Changing a minibinder against a DUF6699 domain

The surface covered by the starting binder centered on a loop near the target's N-terminus, where a serine, a histidine and a phenylalanine follow one another. The target was a DUF6699 domain-containing protein from Gloeophyllaceae, possibly one domain of a longer chain, and the binder was a helical miniprotein of 67 residues. All structures and changes in binding described here were computed, and none was measured.

Target sequence: MPFVTLHSLLRYSHFRRSGCRILWDVRSDPHHGSVRHYRSYQPLSYARLAEFATRPPVYSMTIKCNVFPFPASWRIYVANPRGVCVLDVLLAIAHALRTPVTRAEWQRLSRKQREGVGAAFNQRWSHSPDAYYERSRGVRRIDCLQRHTRFAGLSRSWDAPYMWTMTLARQR

Starting binder sequence: MITVEQLREAFKNFNGEYLDIYEELKDMLKEGKKEISLEELKELSKNLKKPYKEEFKEVIKILEKKQ

A model of the two together, with the target as the first chain:
């Protein structure tokens, strides 16, 4: 894995205000113009999103995020037998964040976390076009991010091969 | 001009997430530059978040004294 280079669109940099070269709120489906270039603010083309996420291409990636209350168990797995592309990475993140929080996981949160996560959940379902459905489905992993929903990029993790750390930033 | 060796020395007493910043600069220099000017470093630093920005000012001071 020392020879794998991450696509510049996904690469986190401490020297870039946005972190990475895309603007994306992880609450949004990464299709239909929700993923924009950080300088032009224009939607990225599907041709750009279809580029391989790494050079050389890999067929799987594992993503962890320290903003998650349970980073070890909430790892995000990305796979594509034709090679993982940028869009595959974004879709896997969005899909994983829609996972319901289990009762056991909820019980492990602190009281302060439950208050913040509950508030985020209430804001999400009450503003949803399908509020009844979202309210009935309960808290999802996305709610545990609270305000940290701006994708800021991926960086190499030293923990394992094909492991990447996702940075999420607060929305302003 | 500032080399990877000078950067390493300027960061020697930093640890944790600040070493990630050093590693990023090192990779930048290895990929296409062999050196970076102090002015370029200052320009790059404008977008750093507060805890990194304040610590990076100390790195800049160290590098200025060695110029």
């Amino acid at each position: 894995m020392p020879f794998v280079t991450l696509h510049s669109l996904l690469r986190y940099s401490h020297f870039r205000r946005s972190g990475c070269r895309i603007l994306w709120d992880v609450r949004s489906d990464p299709h239909h113009g929700s993923v924009r270039h950080y300088r032009s603010y224009q939607p990225l083309s599907y041709a750009r999103l279809a580029e391989f996420a790494t050079r050389p291409p890999v067929y799987s990636m594992t993503i962890k995020c320290n903003v998650f209350p349970f980073p070890a168990s909430w790892r995000i797995y990305v796979a594509n037998p034709r090679g993982v592309c940028v869009l595959d990475v974004l879709l896997a993140i969005a899909h994983a964040l829609r996972t319901p929080v289990t009762r056991a996981e909820w019980q492990r949160l602190s009281r302060k976390q439950r208050e913040g996560v509950g508030a985020a959940f209430n804001q999400r379902w009450s503003h949803s076009p399908d509020a009844y459905y979202e309210r009935s489905r309960g808290v999802r992993r996305i709610d545990c991010l609270q305000r940290h929903t701006r994708f800021a990029g991926l960086s190499r993790s030293w923990d394992a091969p094909y492991m990447w750390t996702m940075t999420l930033a607060r929305q302003r | 001009m500032i080399t990877v060796e000078q950067l390493r020395e300027a960061f020697k007493n930093f640890n944790g997430e600040y070493l990630d910043i050093y590693e990023e600069l090192k990779d930048m220099l290895k990929e296409g530059k062999k050196e970076i000017s102090l002015e370029e470093l200052k320009e790059l630093s404008k977008n750093l978040k507060k805890p990194y920005k304040e610590e990076f000012k100390e790195v800049i001071k160290i590098l200025e004294k060695k110029q």

At the outset, the binder's second helix lay against that loop, with Ile21, Glu24 and Leu25 contacting the stretch from target Ser13 to Phe15. Binder Leu44, Leu48 and Tyr52 joined in from the third helix, the following loop and the fourth helix. Each variant was made from the best design so far, called the working design, and compared with it.

1. Changing glutamate 17 to histidine, in the second helix, was predicted to be a large improvement. The glutamate had no steady partner, whereas the histidine packed against target Arg156 and Trp158. The binder also shifted its pose: Tyr18 reached target Trp158, Leu19 reached target Phe3, and Asp20 formed a salt bridge with target Arg156, while Glu24 gave up a hydrogen bond to the target's His14 side chain. An imidazole ring can lie against both arginine and tryptophan, and it probably helped the helix settle onto this additional patch. This variant became the working design.

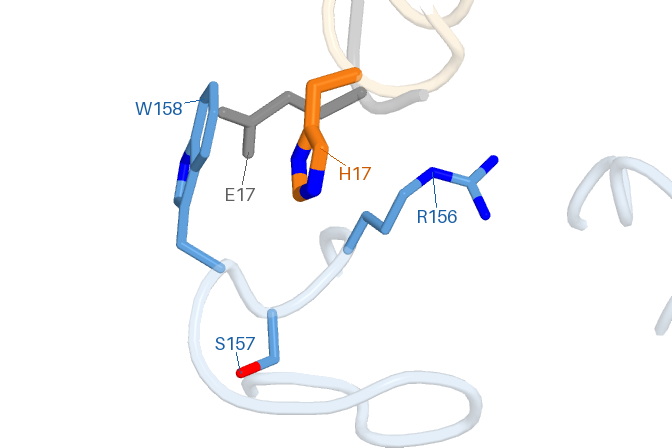
Glutamate 17 to histidine near target Arg156, Ser157 and Trp158, with the old binder laid onto the new pose, the old side chain gray, the new one orange and target residues blue. Each close-up shows one of several predicted models, with close polar atoms joined by dashes; the text follows the consensus of the predictions, so the two can differ.

2. For this binder, isoleucine 21 to tyrosine together with asparagine 47 to tryptophan greatly hindered predicted binding. Ile21 had rested on target His14 and Phe15, while Asn47, in the third helix, had packed on Phe15 and hydrogen-bonded to the target backbone there and to target Arg17. The variant could not be placed reliably on the target. Two larger rings may have crowded the loop, but their effects could not be separated, and neither was kept.

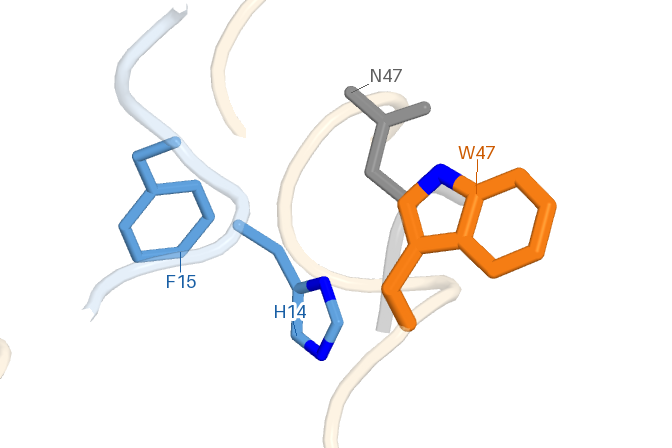
Asparagine 47 to tryptophan, with target His14 and Phe15.

3. The computed effect of glycine 16 to tyrosine, in the second helix, was favorable for binding. The glycine had only grazed target Phe3 and Arg156. The tyrosine packed against them and against target Pro161, whose backbone it also hydrogen-bonded. Binder Asp20 gained a hydrogen bond and packing with target His14, along with contact to target Ser155. The ring apparently filled space that glycine left empty and steadied the helix. Tyr16 joined His17 in the working design.

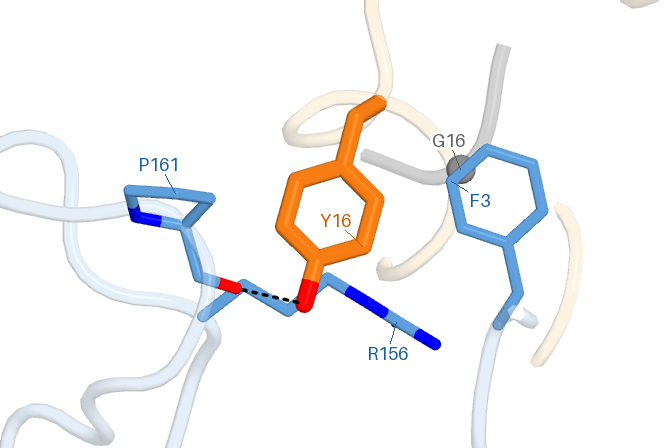
Glycine 16 to tyrosine, with target Phe3, Arg156 and Pro161.

4. Changing histidine 17 to arginine essentially left predicted binding as it was. The histidine had packed on target Arg156 and Trp158 and hydrogen-bonded to the backbone of target Ser157. The arginine retained the Trp158 packing and bonded to that residue's backbone instead, while binder Tyr16 picked up Ser157 and Leu19 reached Arg156. Histidine and arginine both offer a flat group that can donate hydrogen bonds, which may be why either served where glutamate had not. His17 stayed.

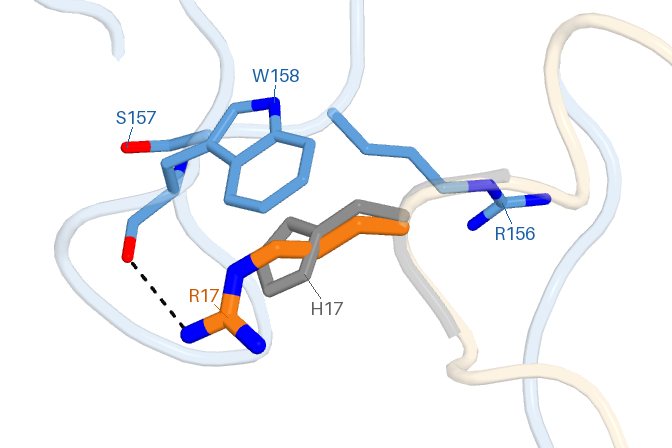
Histidine 17 to arginine, with target Arg156, Ser157 and Trp158.

5. Tyrosine 52 to tryptophan, in the fourth helix, came out as a large setback in the prediction. Both rings packed on target His14 and Trp158, but only tyrosine hydrogen-bonded to Trp158. Although binder Leu19 gained contact with target Arg156, Asp20 lost its hold on His14 and Phe56 came off target Phe15. The bulkier indole, lacking the hydroxyl, seems to have disturbed a closely fitted region. Tyr52 was retained.

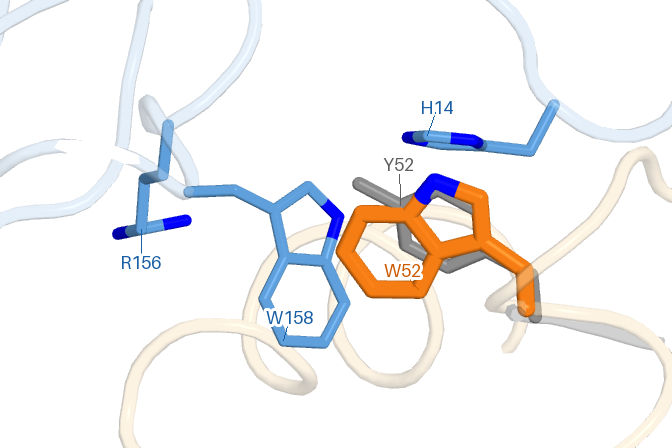
Tyrosine 52 to tryptophan, with target His14, Arg156 and Trp158.

6. For this binder, tyrosine 18 to phenylalanine, in the second helix, was predicted to be binding-neutral. The tyrosine had leaned on target Trp158, and the phenylalanine made no lasting contact. That particular contact therefore seemed to contribute little, perhaps because binder His17 and Tyr52 already engaged the same tryptophan. The working design kept Tyr18.

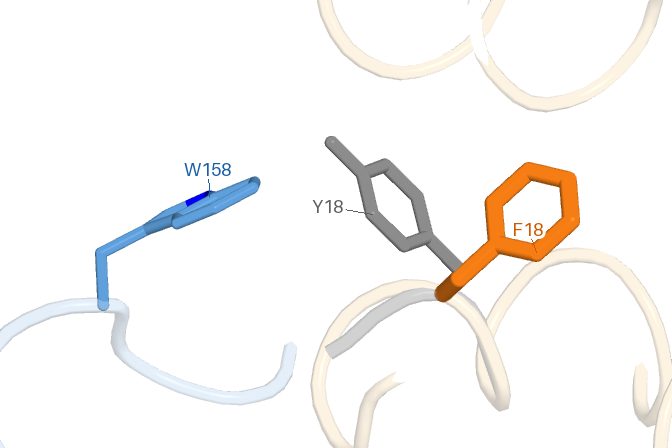
Tyrosine 18 to phenylalanine, with target Trp158.

7. The modelled effect of leucine 19 to valine, in the second helix, was unfavorable for binding. Valine preserved the leucine's contact with target Phe3 and added target Thr5, and binder Glu23 formed a salt bridge with target Arg55. However, binder Asp20 lost its interactions with target His14 and Ser155. The shorter, beta-branched side chain may have seated the helix differently, trading central contacts for less useful peripheral ones. Leu19 stayed.

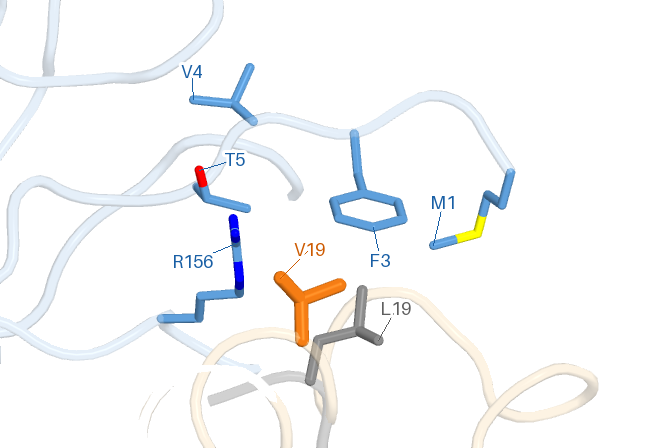
Leucine 19 to valine, with target Met1, Phe3, Val4, Thr5 and Arg156.

8. Changing tyrosine 52 to aspartate sharply reduced predicted binding. The tyrosine had packed against target His14 and Trp158 and hydrogen-bonded to the latter; with aspartate, no dependable complex emerged. A short, charged group cannot supply that aromatic surface. Taken with the tryptophan variant, this suggested that the site suited tyrosine's particular combination of size and hydroxyl, and it was kept.

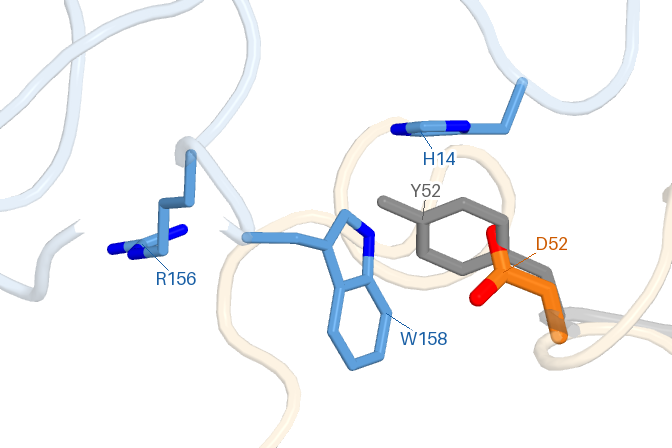
Tyrosine 52 to aspartate, laid onto the earlier design's pose, with target His14, Arg156 and Trp158.

9. Glutamate 23 to phenylalanine, in the second helix, was a predicted setback. The glutamate had hydrogen-bonded to target Thr5 and formed a salt bridge with target Arg156. Phenylalanine packed on target Phe3 and Thr5 but could make neither polar interaction. Binder Tyr16 also slipped off target Pro161, and Asp20 off target His14. Added hydrophobic contact apparently did not repay the loss of a well-placed carboxylate, so Glu23 remained.

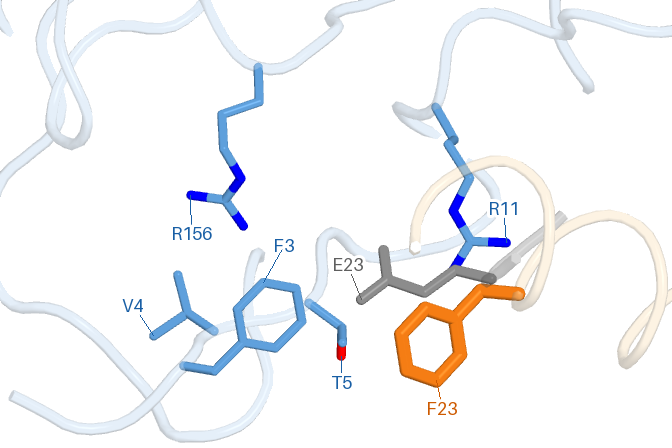
Glutamate 23 to phenylalanine, with target Phe3, Val4, Thr5, Arg11 and Arg156.

10. For this binder, glutamate 24 to valine, in the second helix, severely hindered binding in the model. The glutamate had hydrogen-bonded to target Ser13 and the backbone of target His14, while packing against Ser13 and Phe15. The valine variant had no convincing placement. Valine is short and its side chain cannot accept hydrogen bonds, so it probably left the loop's polar groups unsatisfied. It was dropped.

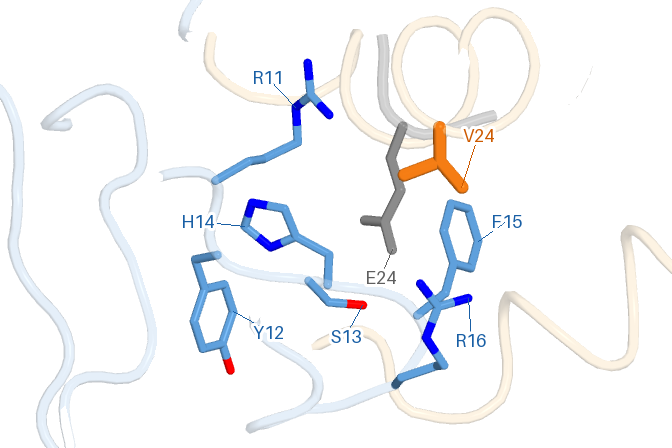
Glutamate 24 to valine, laid onto the earlier design's pose, with target Arg11 through Arg16.

11. The predicted effect of glutamate 24 to leucine was strongly unfavorable for binding. Again the binder found no reliable position on the target. Leucine comes closer to glutamate's length and might have packed against target Phe15, but it could not replace the hydrogen bonds to target Ser13 and His14. Hydrophobic bulk alone appeared insufficient here, and Glu24 stayed.

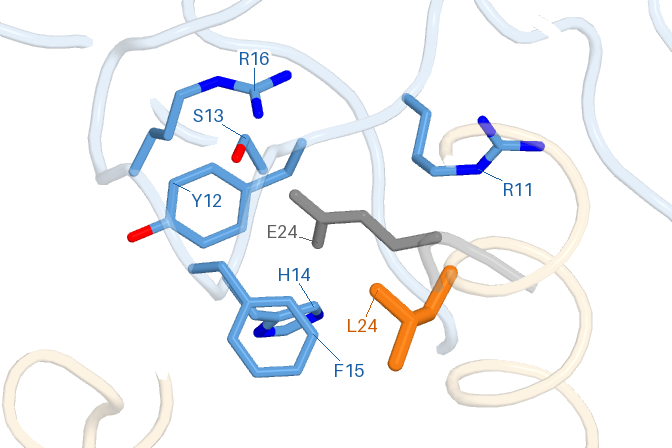
Glutamate 24 to leucine, laid onto the earlier design's pose, with target Arg11 through Arg16.

12. Changing tyrosine 16 to asparagine greatly reduced computed binding. Asparagine still touched target Phe3 but lost the tyrosine's contacts with target Arg156 and Pro161. Binder Asp20 also let go of target His14 and Ser155, undoing what it had gained when the tyrosine arrived. Like glycine, asparagine was probably too small to span this patch. Tyr16 was retained.

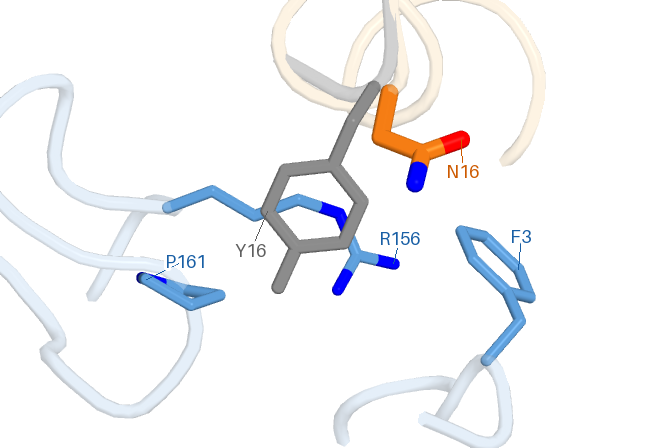
Tyrosine 16 to asparagine, with target Phe3, Arg156 and Pro161.

13. Aspartate 20 to proline, combined with serine 45 to glutamate, was modelled as a major setback. Asp20 had linked two target segments, hydrogen-bonding to His14 and engaging Arg156 through both its backbone and a salt bridge. Proline merely brushed His14. In the third helix, Ser45 had scarcely reached target Phe15, and glutamate found no steady partner. The pose shifted, taking binder Tyr16 off target Arg156 and Pro161 and His17 off target Trp158, although Glu24 gained a hydrogen bond to His14 and Glu31 paired with target Arg11. Proline removes the charge and tends to distort helices, making it a plausible cause, but it was not tested alone. Neither change was kept.

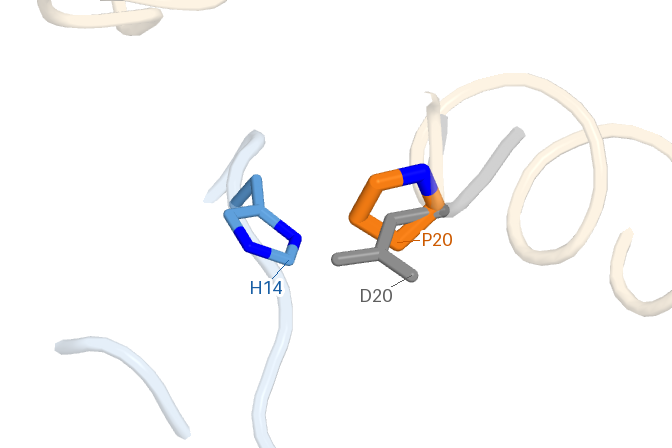
Aspartate 20 to proline, with the old binder laid onto the new pose and target His14 shown.

14. For this binder, leucine 25 to isoleucine with methionine 28 to phenylalanine, both in the second helix, greatly hindered predicted binding. Leu25 had packed against target Phe15, and Met28 had only skimmed target Arg16. The variant yielded no trustworthy complex. Both replacements were hydrophobic but differently shaped, so disturbed packing was a possible explanation, though neither could be singled out. The working design stood.

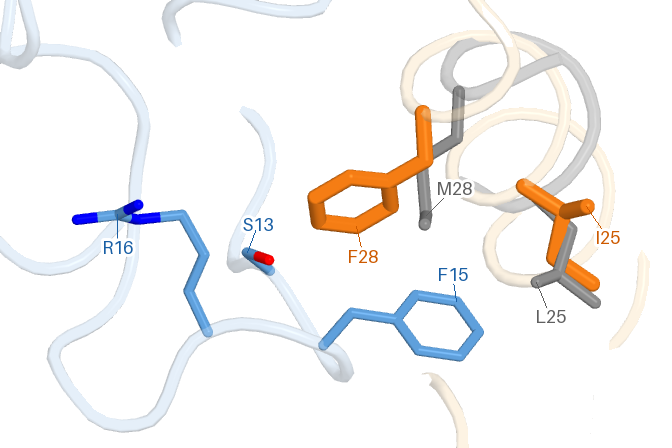
Leucine 25 to isoleucine and methionine 28 to phenylalanine, with target Ser13, Phe15 and Arg16.

15. The computed effect of methionine 28 to glutamine alone was strongly unfavorable for binding. The binder could not be positioned with confidence, and methionine's faint contact with target Arg16 did not explain so large a loss. Its flexible, nonpolar chain may have supported the binder's own helix packing, a role that neither a polar amide nor a rigid ring would necessarily fill. Met28 stayed.

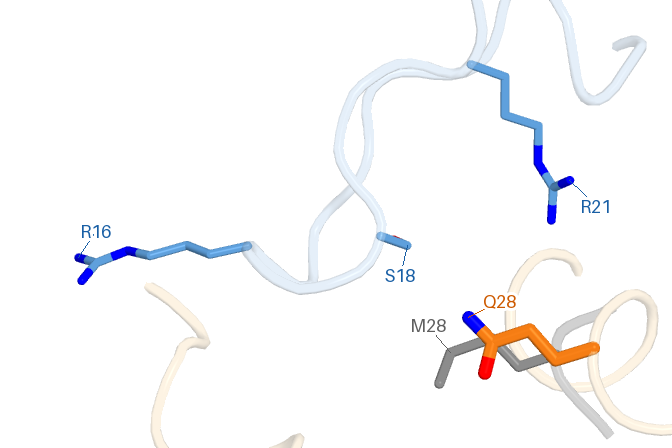
Methionine 28 to glutamine, with target Arg16, Ser18 and Arg21.

16. Changing isoleucine 21 to leucine together with glutamate 54 to serine boosted predicted binding. Leucine packed on target His14 and Phe15 just as isoleucine had, and position 54, in the fourth helix, had no steady target contact before or after. The contacts thus offered no explanation. Leucine may have fitted the loop or the helix better, or removing a charge may have helped, and the pair could not be disentangled. Both changes entered the working design.

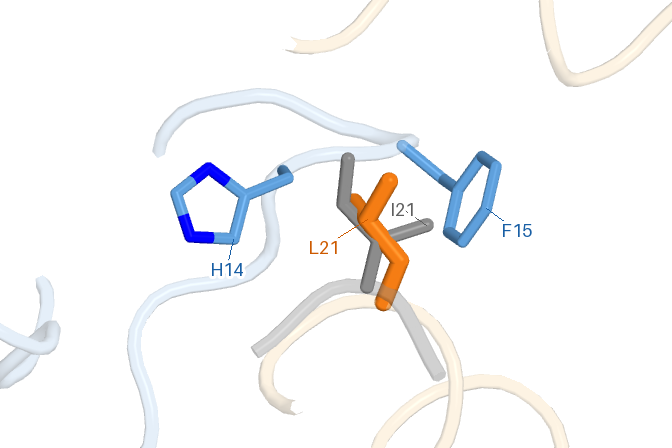
Isoleucine 21 to leucine, with target His14 and Phe15.

17. Proline 51 to valine, in the fourth helix, was a large predicted setback. Proline had lain against target Trp158, and the valine variant gave no credible bound arrangement. Proline rings pack well on aromatic faces, and this one may also have shaped the start of the helix carrying binder Tyr52. Valine could have compromised either role. Pro51 was kept.

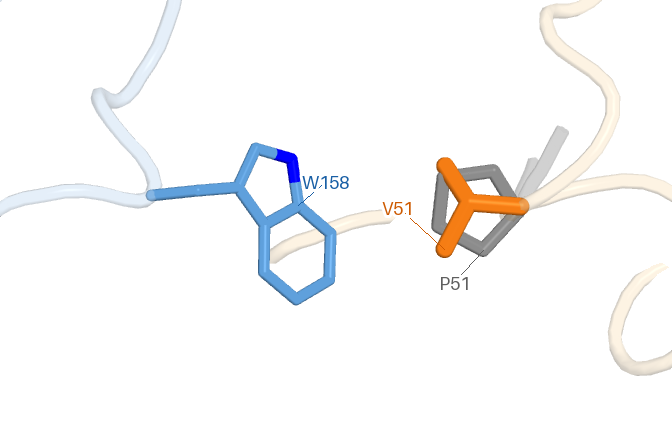
Proline 51 to valine, laid onto the earlier design's pose, with target Trp158.

18. For this binder, leucine 25 to methionine was predicted to hinder binding. Both side chains packed on target Phe15, so the contacts did not account for the difference. Leucine's particular shape may have fitted the ring better, which would be consistent with the earlier isoleucine variant, although that one carried a second change. Leu25 remained.

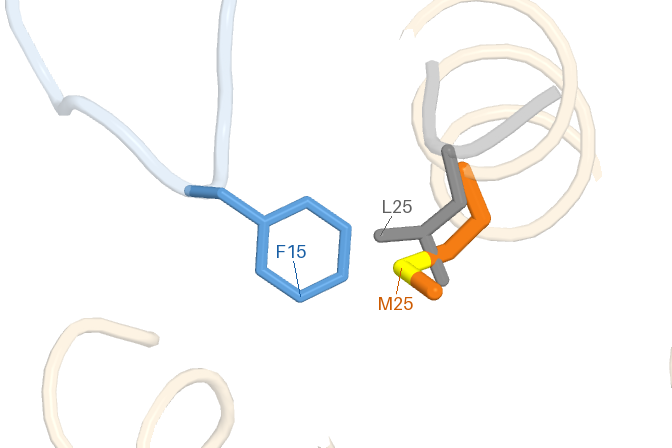
Leucine 25 to methionine, with target Phe15.

19. The modelled effect of glutamate 24 to aspartate with leucine 44 to phenylalanine was strongly unfavorable for binding. Glu24 had hydrogen-bonded to target Ser13 and the backbone of His14 and Phe15, while Leu44 had packed on Phe15 from the third helix. No reliable complex was obtained. Aspartate kept the charge but may have fallen short of the loop, and phenylalanine may have crowded Phe15. Either could have been responsible, and both were dropped.

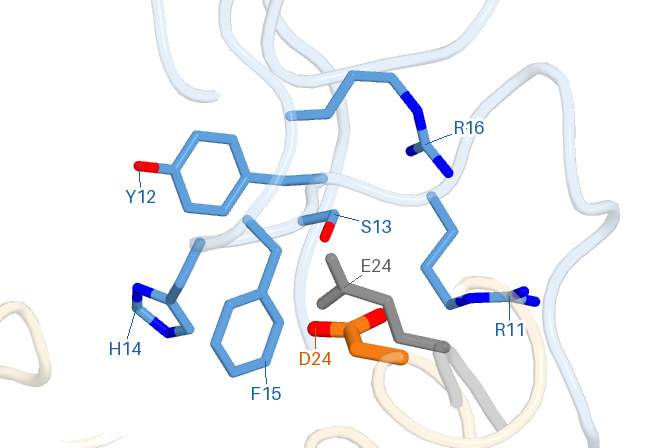
Glutamate 24 to aspartate, with target Arg11 through Arg16.

The best design overall was variant 16, carrying glycine 16 to tyrosine, glutamate 17 to histidine, isoleucine 21 to leucine and glutamate 54 to serine. Its interface was modelled with confidence, and it was predicted to bind far better than the starting design.

Final binder sequence: MITVEQLREAFKNFNYHYLDLYEELKDMLKEGKKEISLEELKELSKNLKKPYKSEFKEVIKILEKKQ

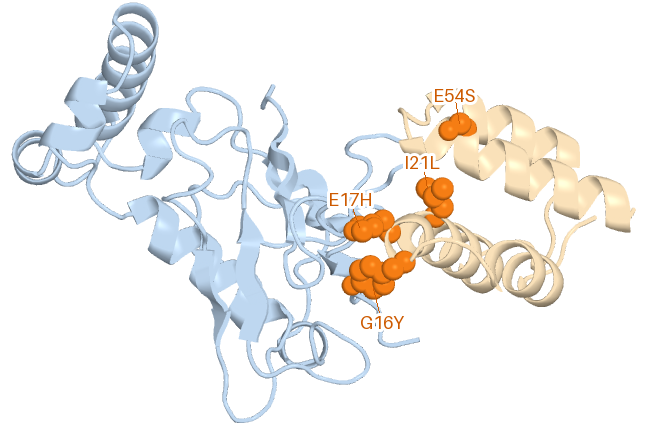
The whole final complex, with the target pale blue, the binder pale orange and the side chains that differ from the start shown as orange spheres.

The predictions favored a binder that held two neighboring parts of this target at once. At the loop from target Ser13 to Phe15, they favored glutamate at binder position 24 for its hydrogen bonds, with Leu21, Leu25, Leu44, Leu48 and Phe56 packed around the target's phenylalanine. At the patch formed by target Phe3, Arg156, Trp158 and Pro161, they favored tyrosine at binder position 16, histidine or arginine at 17, leucine at 19 and proline at 51. Binder Asp20 and Tyr52 bridged the two parts, and the acidic side chains at 20 and 23 complemented target Arg156.

The predictions argued against nonpolar replacements for binder Glu23 or Glu24, small residues at 16, tryptophan or aspartate at 52, and changes to Leu25 or Met28, even modest ones. Position 18, by contrast, tolerated phenylalanine. New contacts at the edge were not enough to rescue variants that lost the link between binder Asp20 and target His14, so the predictions favored adding surface while keeping those central hydrogen bonds in place.